# Shaping a minibinder against a CheX-like domain

A glutamate juts from one of the target's helices and takes hydrogen bonds directly from the binder's backbone. It belongs to a chemotaxis phosphatase CheX-like domain-containing protein from Eubacteriales, and its partner is a 74-residue minibinder. Everything said here about structures and binding comes from computed predictions, not from measurements.

The target sequence, which may be one domain of the protein: MIPLTQNEILDILDCSMQEITNRMARIYPCKQDSSPSGDVCTVFTTFEGGYHADLTLYMDTALLTRLTQTVTQSETVSPKDIEDFTKEYFNVICGHIVARLFQTAHISSRFCIPRFYPGLHPPENADNTGSFYCVLSYVSGSNERAQLIHQLPPKKPNKGVSNYGEKDHDRG

The starting binder: MAEFFFFNFRFLKRLLSKSEPSPEELFKRFREIVEEAERRDDKDDEWFFPAIEEFYEEFLDALEEMRERKERRR

The predicted pose of the binder on its target:
């Protein structure tokens, strides 16, 4: 069993984001250093086990709407439909992450059922100045934005996990 | 606090209504994997994680096939 570096973890997260979004909806987000702005939704989960982190997805409501319409093959979707789809969508992403962590490094981990929040919901440890954040930012071909925020909890050192770079919550 | 449980996939099951294998067959296999993992009390990761990986690959293949089939009708 070989410990993963921060970059290898980010590659697994990115691969899961891209693969699920591509395969479910044929939407191909590009990595770009930009933040969702305006009307967004938040979905959150916690991983435990060999990978212990909080994972937060911010996504423009316009992108979630388009994803929901595409996958359900419906032109009209309600806010409830978007909420239900987003939780299923993020659940599939997280399931793919746990499978890839084990396949790549034999890291056994699990995650909570995703929680959905309309609007921008700050990470629960946002006031923790010792927290480490890593951010994957995406832009769609229609200028819709998403961010996946990986946050390491402030706990005793874990074997096989190197320190992550520390950054402000908001990065331009 | 971590609950090792995958959501019931209400919307995604609709997309698979005519797939082969059927959504009933796919999610029956998923339930069997989860139930077996619960019986083993998480002692056999070498069995569990490859089984979950295989399920996700089959599930994603089915979703992609259903989308391609619908596109051919348009």
């Amino acid at each position: 069993m070989i410990p993963l570096t921060q970059n290898e973890i980010l590659d697994i997260l990115d691969c899961s984001m891209q693969e699920i979004t591509n395969r479910m909806a044929r939407i191909y987000p590009c990595k770009q250093d930009s933040s969702p702005s305006g009307d967004v939704c938040t979905v959150f989960t916690t991983f435990e086990g060999g990978y212990h982190a909080d994972l937060t997805l911010y996504m423009d409501t316009a992108l979630l709407t388009r994803l929901t319409q595409t996958v359900t093959q419906s032109e009209t979707v309600s806010p409830k439909d978007i909420e239900d789809f987003t939780k299923e969508y993020f659940n599939v992403i997280c399931g793919h992450i746990v499978a890839r962590l084990f396949q790549t490094a034999h890291i056994s981990s699990r995650f909570c059922i995703p929680r959905f929040y309309p609007g921008l919901h700050p990470p629960e440890n946002a006031d923790n100045t010792g927290s480490f954040y890593c951010v994957l930012s995406y832009v769609s071909g229609s200028n819709e934005r998403a961010q996946l925020i990986h946050q390491l909890p402030p706990k005793k050192p874990n074997k096989g996990v190197s320190n992550y770079g520390e950054k402000d919550h908001d990065r331009g | 606090m971590a609950e090792f449980f995958f959501f019931n996939f209400r919307f995604l099951k609709r997309l698979l209504s005519k797939s082969e294998p059927s959504p009933e067959e796919l999610f029956k296999r998923f339930r069997e994997i989860v139930e077996e993992a619960e019986r083993r009390d998480d002692k056999d990761d070498e069995w569990f994680f490859p089984a979950i990986e295989e399920f996700y690959e089959e599930f994603l293949d089915a979703l992609e096939e259903m989308r391609e089939r619908k596109e051919r009708r348009r």

That glutamate is the target's E88, and it meets the binder's first helix at R10, F11 and L12. Just before this helix, a phenylalanine-rich loop lies against the target's N91, R110 and I113. The binder's long third helix runs from the target's F102, past G95, to R23, M24 and R26. Each trial modifies the best design so far, called the incumbent, and its substitutions are carried forward only if they improve on it.

Trial 1. F49Y adds a hydroxyl to a third-helix ring that rests against the target's F102 and S108. Swap it in and the design ends up a stronger predicted binder, becoming the incumbent. Tyrosine keeps both contacts, reaches the target's V98 and hydrogen-bonds to the backbone of S109. The likely benefit is a polar anchor gained without giving up aromatic packing.

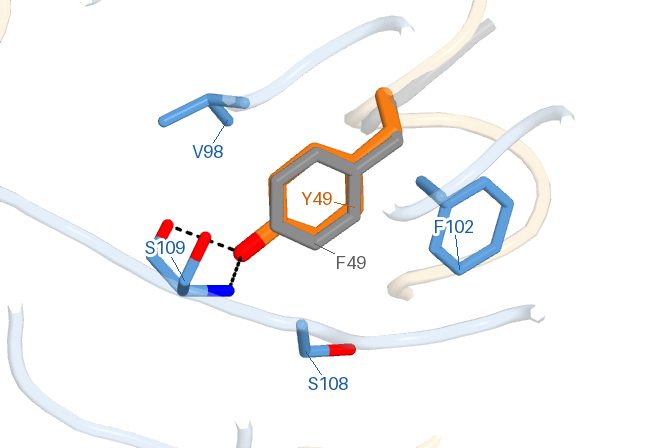
F49Y beside the target's V98, F102, S108 and S109, with the old side chain in gray, the new one in orange and target residues in blue. Each close-up shows one of several predicted models, with close polar atoms joined by dashes; the discussion ignores those that don't recur across predictions.

Trial 2. L12E puts a charge on a first-helix position that touches the target's M24, F85 and E88, while L60V shortens a third-helix leucine lying against the target's I20 and R23. The predicted effect on the binder's hold: far looser. The variant cannot be placed with confidence, so there are no new contacts to read. A carboxylate beside E88 and two hydrophobic residues is the natural suspect, though its effect is not isolated.

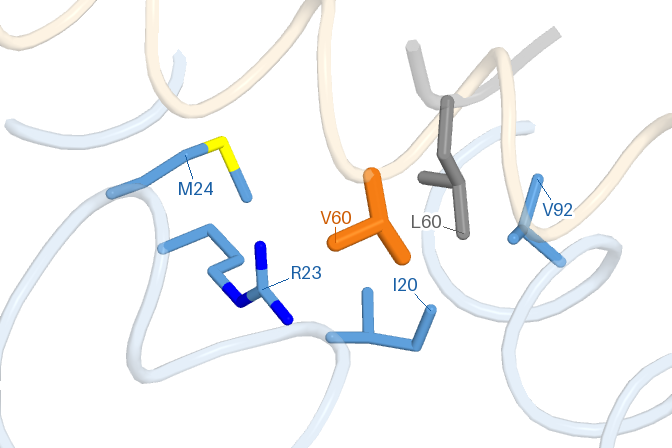
L60V with the target's I20, R23, M24 and V92.

Trial 3. L12K tries a positive charge at the same leucine, and E46D shortens a third-helix glutamate that hydrogen-bonds to the target's H106. This variant is expected to bind far less tightly than the incumbent. Neither new residue keeps a stable contact, the binder shifts, and the backbone of its R10 lets go of the target's E88. Lysine might seem a good partner for that glutamate, but it probably cannot replace leucine's hydrophobic packing.

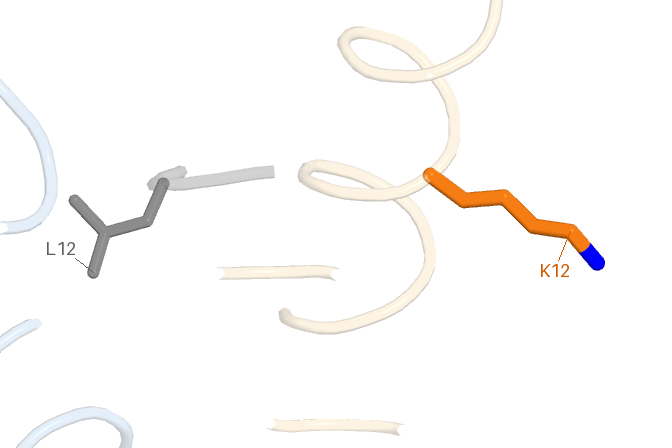
L12K, with the previous binder laid onto the new pose.

Trial 4. Y56H changes a ring in the middle of the third helix that lies over the target's V92 and G95. With histidine swapped in, the design ends up a weaker predicted binder. H56 touches the same residues, while elsewhere the binder's L63 gains the target's M24 and its F5 loses the target's I113. A smaller, more polar ring may cover this nonpolar patch less well.

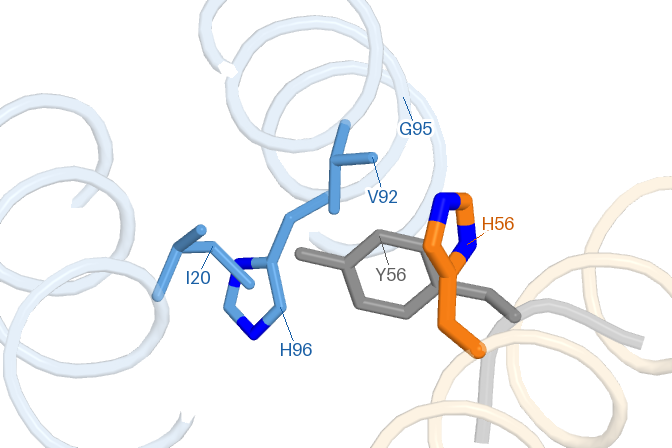
Y56H with the target's I20, V92, G95 and H96.

Trial 5. N8S alters a loop residue that only grazes the target's E88, and L12N puts a neutral amide in place of the leucine against the target's M24, F85 and E88. The modelled effect on the hold: far looser. Both new residues hydrogen-bond to E88, but the packing on M24 and F85 is gone. Acidic, basic and neutral polar replacements for L12 have now all fared badly, each alongside another substitution, which suggests that this position needs a hydrophobic side chain.

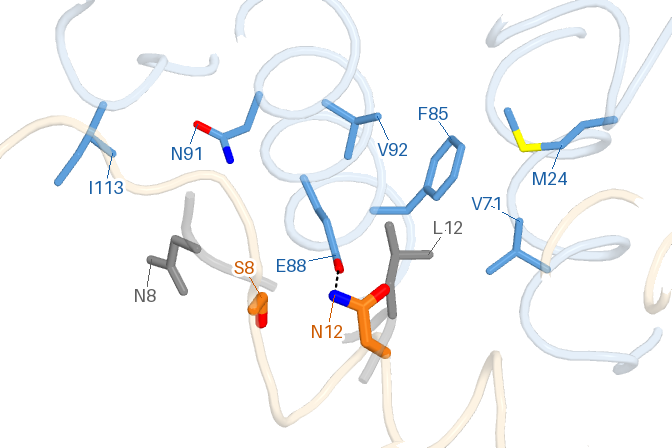
L12N and N8S with the target's M24, V71, F85, E88, N91, V92 and I113.

Trial 6. E3R reverses the charge of a loop residue that brushes the target's I113, and Y56I puts a branched aliphatic side chain where tyrosine covers the target's V92 and G95. The variant is predicted to bind more tightly than the incumbent, and both substitutions carry forward. In a shifted pose, I56 sits against the target's G95 and H96, R3 skims the target's R110 and F111, and the binder's R14 forms a salt bridge with the target's D81. Isoleucine plausibly suits the surface left open by glycine, but the credit cannot be divided.

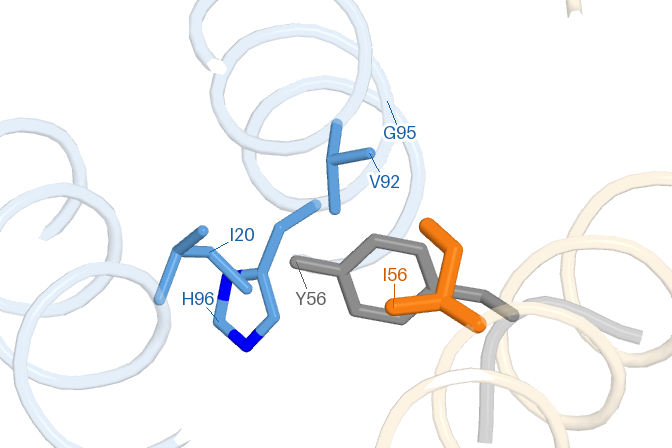
Y56I with the target's I20, V92, G95 and H96.

Trial 7. M1D changes the binder's first residue, which hardly reaches the target's R110, and E46L replaces the glutamate that now touches the target's F102 as well as bonding to H106. Swap in both and predicted binding ends up much like the incumbent's, so neither is kept. D1 grazes the target's C112, and L46 retains F102 without the hydrogen bond. That bond may be dispensable, or new packing by the binder's A2 and F4 may offset its loss.

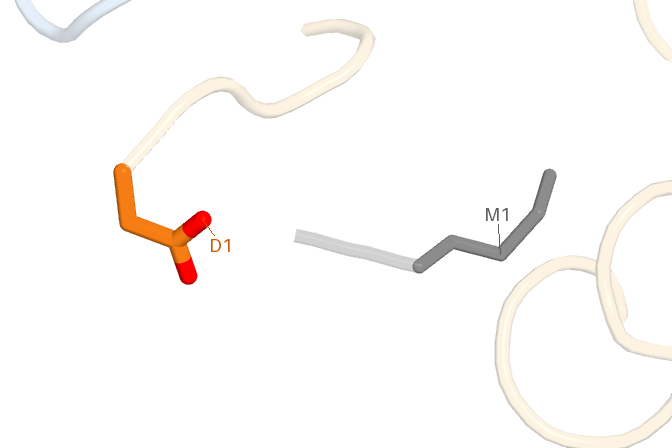
M1D, with the previous binder laid onto the new pose.

Trial 8. R3E restores glutamate at the loop position skimming the target's R110 and F111. F6H changes a nearby ring that leans on the target's I113 while its backbone bonds to N91. The predicted effect on the hold: looser. H6 keeps both contacts and E3 also settles against I113, but the binder's N8 loses a backbone bond to the target's E88. Either the lost arginine or the more polar ring could be responsible.

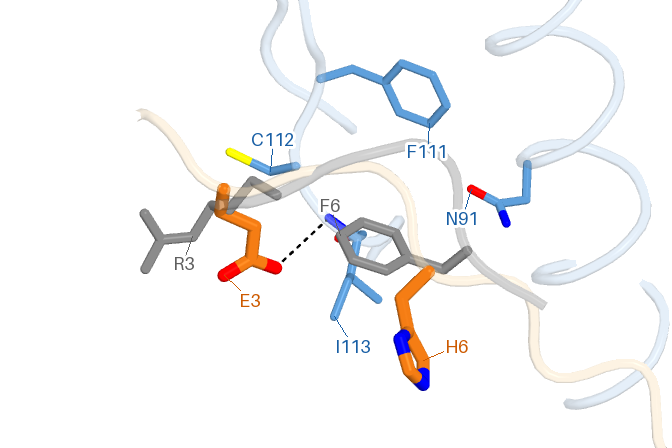
R3E and F6H with the target's N91, F111, C112 and I113.

Trial 9. F59L and L60A shrink adjacent third-helix residues that touch the target's M24 and R23, respectively. The variant is expected to bind about as well as the incumbent, which stays. A60 still reaches R23, L59 only brushes the target's V92, and a shift brings the binder's F9 onto the target's N91 and V92. Bulk here seems negotiable, perhaps because the loop compensates.

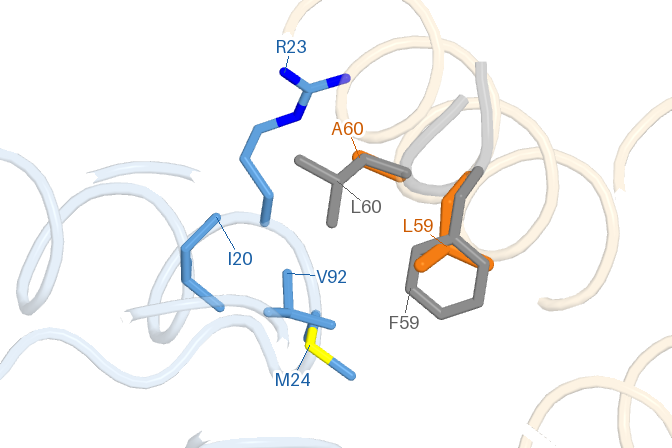
L60A and F59L with the target's I20, R23, M24 and V92.

Trial 10. D45P replaces a third-helix aspartate that touches the target's F102 and hydrogen-bonds to S108. Y49A removes the ring that contacts the target's V98, F102, S108 and S109. Swap in the pair and the design ends up a weaker predicted binder. The pose moves, P45 finds no lasting contact, and A49 retains only F102. Losing tyrosine's packing and hydrogen bond is the likeliest cost.

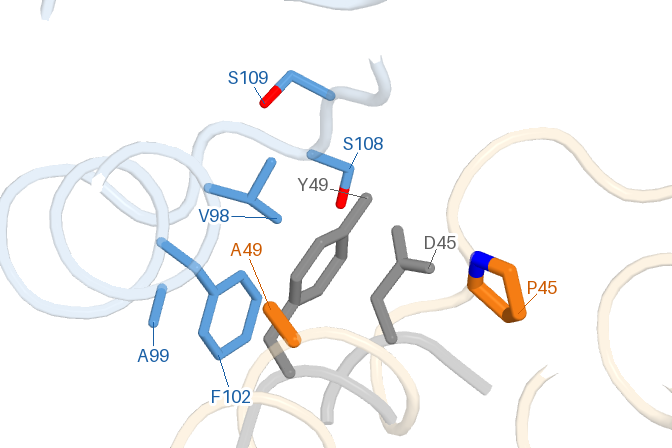
Y49A and D45P with the target's V98, A99, F102, S108 and S109.

Trial 11. Y49A removes the same ring, this time with F6R at the loop position contacting the target's N91 and I113. The computed effect on the hold: looser. The binder shifts, A49 again keeps only F102, and R6 makes just a glancing contact with N91. Two setbacks sharing Y49A strengthen the case for tyrosine, although the lost loop contacts may also matter.

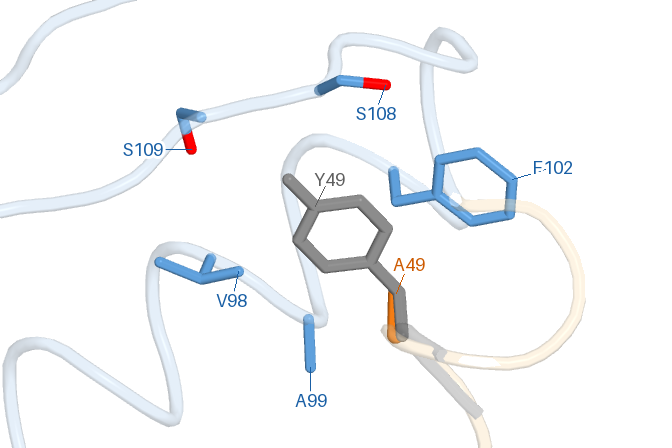
Y49A with the target's V98, A99, F102, S108 and S109.

Trial 12. M1E makes the binder's tip acidic where it grazes the target's R110, and F7Y adds a hydroxyl to a loop ring resting on the target's V92. This variant is predicted to bind about as well as the incumbent and is set aside. E1 skims the target's F111, C112 and I113, while Y7 has no consistent partner. In the shifted pose, new loop packing may balance lost contacts with the target's E88 and D81.

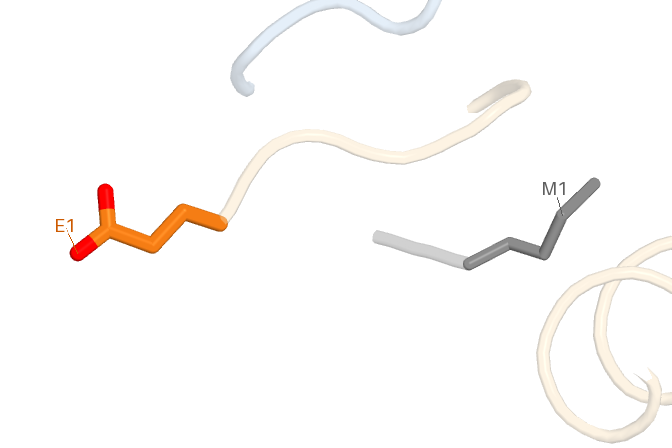
M1E, with the previous binder laid onto the new pose.

Trial 13. E53D shortens a third-helix acid that touches the target's A99. Swap it in and modelled binding ends up about the same, so the incumbent stands. Aspartate still reaches A99, suggesting that this contact does not need the extra length.

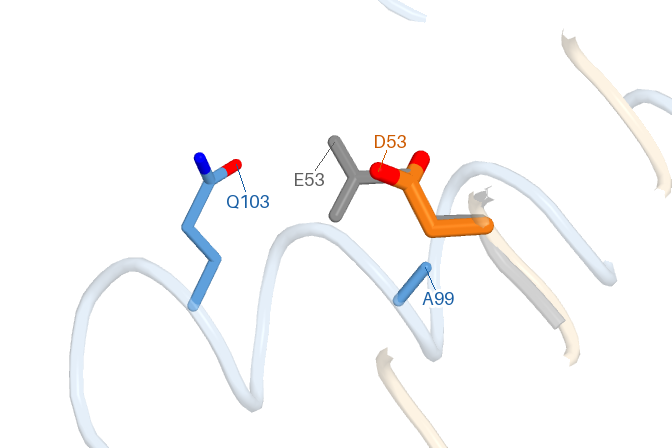
E53D with the target's A99 and Q103.

Trial 14. E64K and K70D reverse two charges late in the third helix, where E64 forms a salt bridge with the target's R23 and K70 hydrogen-bonds to the target's Q73. The predicted effect on the hold: neither tighter nor looser, and the pair is dropped. K64 has no stable partner and D70 scarcely reaches Q73. The original interactions probably contribute little, as is common when water competes for polar groups.

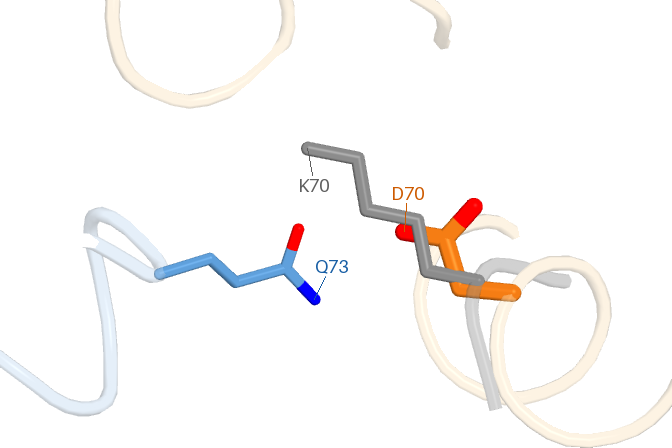
K70D with the target's Q73.

Trial 15. P23F in the binder's second helix and F48E in its third change residues that have no regular contact with the target. The variant is expected to bind more tightly than the incumbent, and takes its place. The binder's new E48 forms a salt bridge with the target's R110, and the pose shifts, with the binder's F4 also meeting that arginine. The charge pair is an appealing explanation, though F23, still off the interface, could help through the binder's fold.

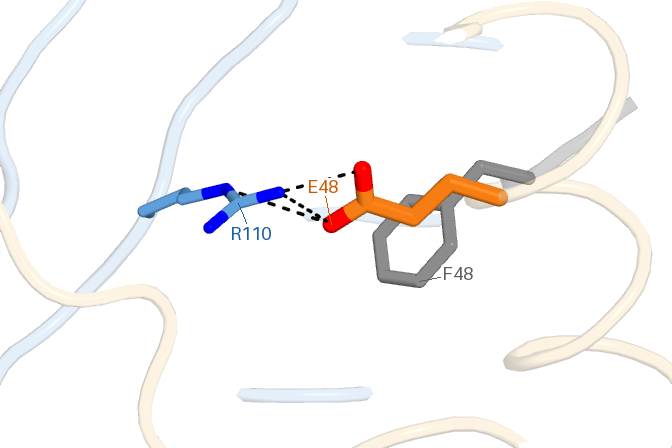
F48E with the target's R110.

Trial 16. F5V trims a loop ring that now lies across the target's F111, C112 and I113. With valine swapped in, predicted binding ends up level with the incumbent's, so F5 stays. V5 touches the target's R110 instead, and the binder's F7 takes over from F6 in packing against the target's N91. The loop appears able to rearrange around a smaller hydrophobic residue.

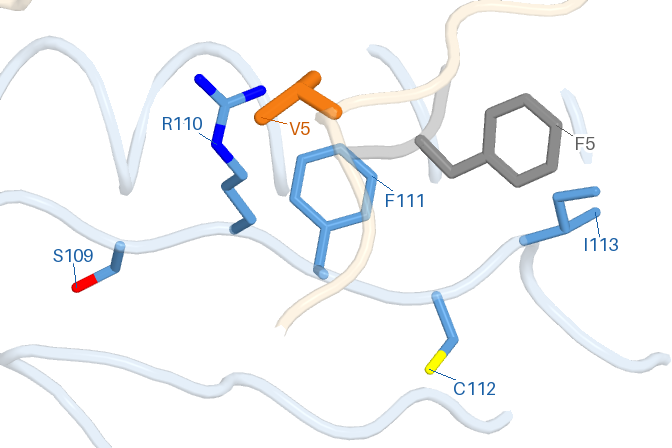
F5V with the target's S109, R110, F111, C112 and I113.

Trial 17. D45P again replaces the aspartate contacting the target's F102 and S108, now with R69E at a third-helix position that has no settled target contact. The predicted effect on the hold: tighter, and both are kept. P45 rests on F102 without the bond to S108, E69 stays off the interface, and the binder's F6 regains its backbone bond to the target's N91. Proline may suit this early part of the helix, though R69E could also contribute. The result points further toward Y49A as the problem in trial 10.

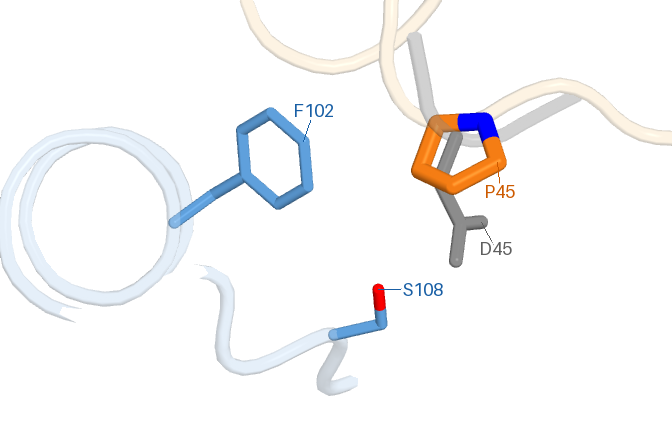
D45P with the target's F102 and S108.

Trial 18. F6R replaces the loop residue that now bonds to the target's N91 and covers F111, C112 and I113, while P45D reverts the proline on the target's F102. This variant is predicted to bind far less tightly than the incumbent. D45 recovers its hydrogen bond to the target's S108, but R6 keeps only I113. Stripping away the loop's aromatic packing probably does much of the damage, and losing proline may add to it.

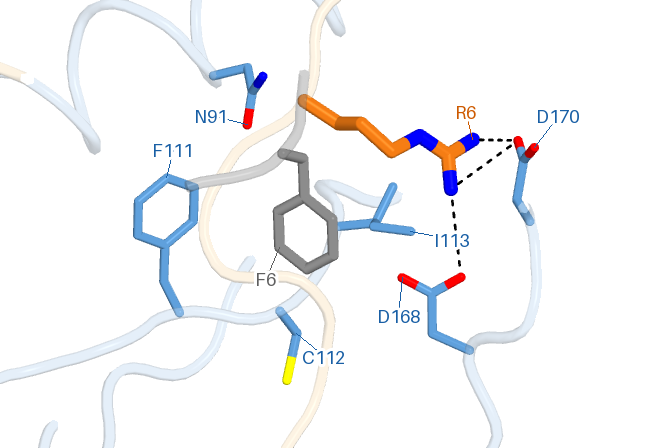
F6R with the target's N91, F111, C112, I113, D168 and D170.

The best design is the one from trial 17, carrying E3R, P23F, D45P, F48E, F49Y, Y56I and R69E. It is predicted to bind far better than the starting design, and its interface is modelled with confidence.

Its sequence: MARFFFFNFRFLKRLLSKSEPSFEELFKRFREIVEEAERRDDKDPEWEYPAIEEFIEEFLDALEEMREEKERRR

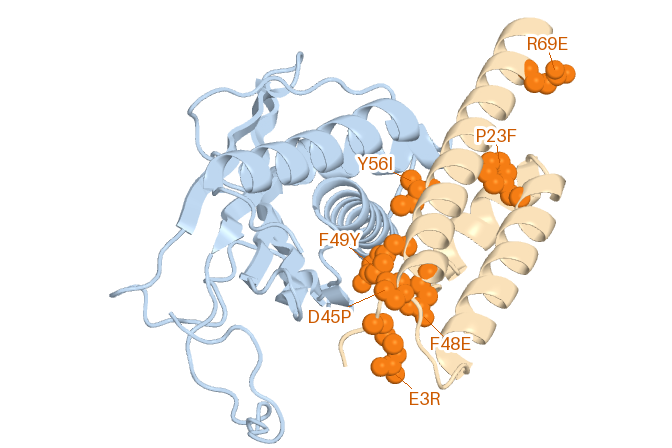
The final complex, with the target in pale blue, the binder in pale orange and side chains that differ from the start as orange spheres.

Against this target, the predictions favor a binder that offers the backbone of residues 10 to 12 to the target's E88, with hydrophobic F11 and L12 against the target's F85. In the preceding loop they favor phenylalanine at position 6, covering the target's F111 to I113, although that position was only ever changed alongside another.

On the third helix, the clearest preference is tyrosine at 49, which packs against the target's V98 and F102 and bonds to the backbone of S109. The predictions also favor a hydrophobic residue at 56 over the target's G95, an acid at 48 facing the target's R110, and proline at 45 beside the target's F102, with the caution that each arrived with a second substitution. Binder acids at 57, 61, 64 and 71 pair with the target's R23 and R26, though the one at 64 appeared dispensable when tested. Binder positions 1, 5, 7, 53, 59, 60 and 70 also show some tolerance. What the predictions advise against is a polar or charged residue at 12, histidine or arginine at 6, histidine at 56, and cutting the tyrosine at 49 back to alanine.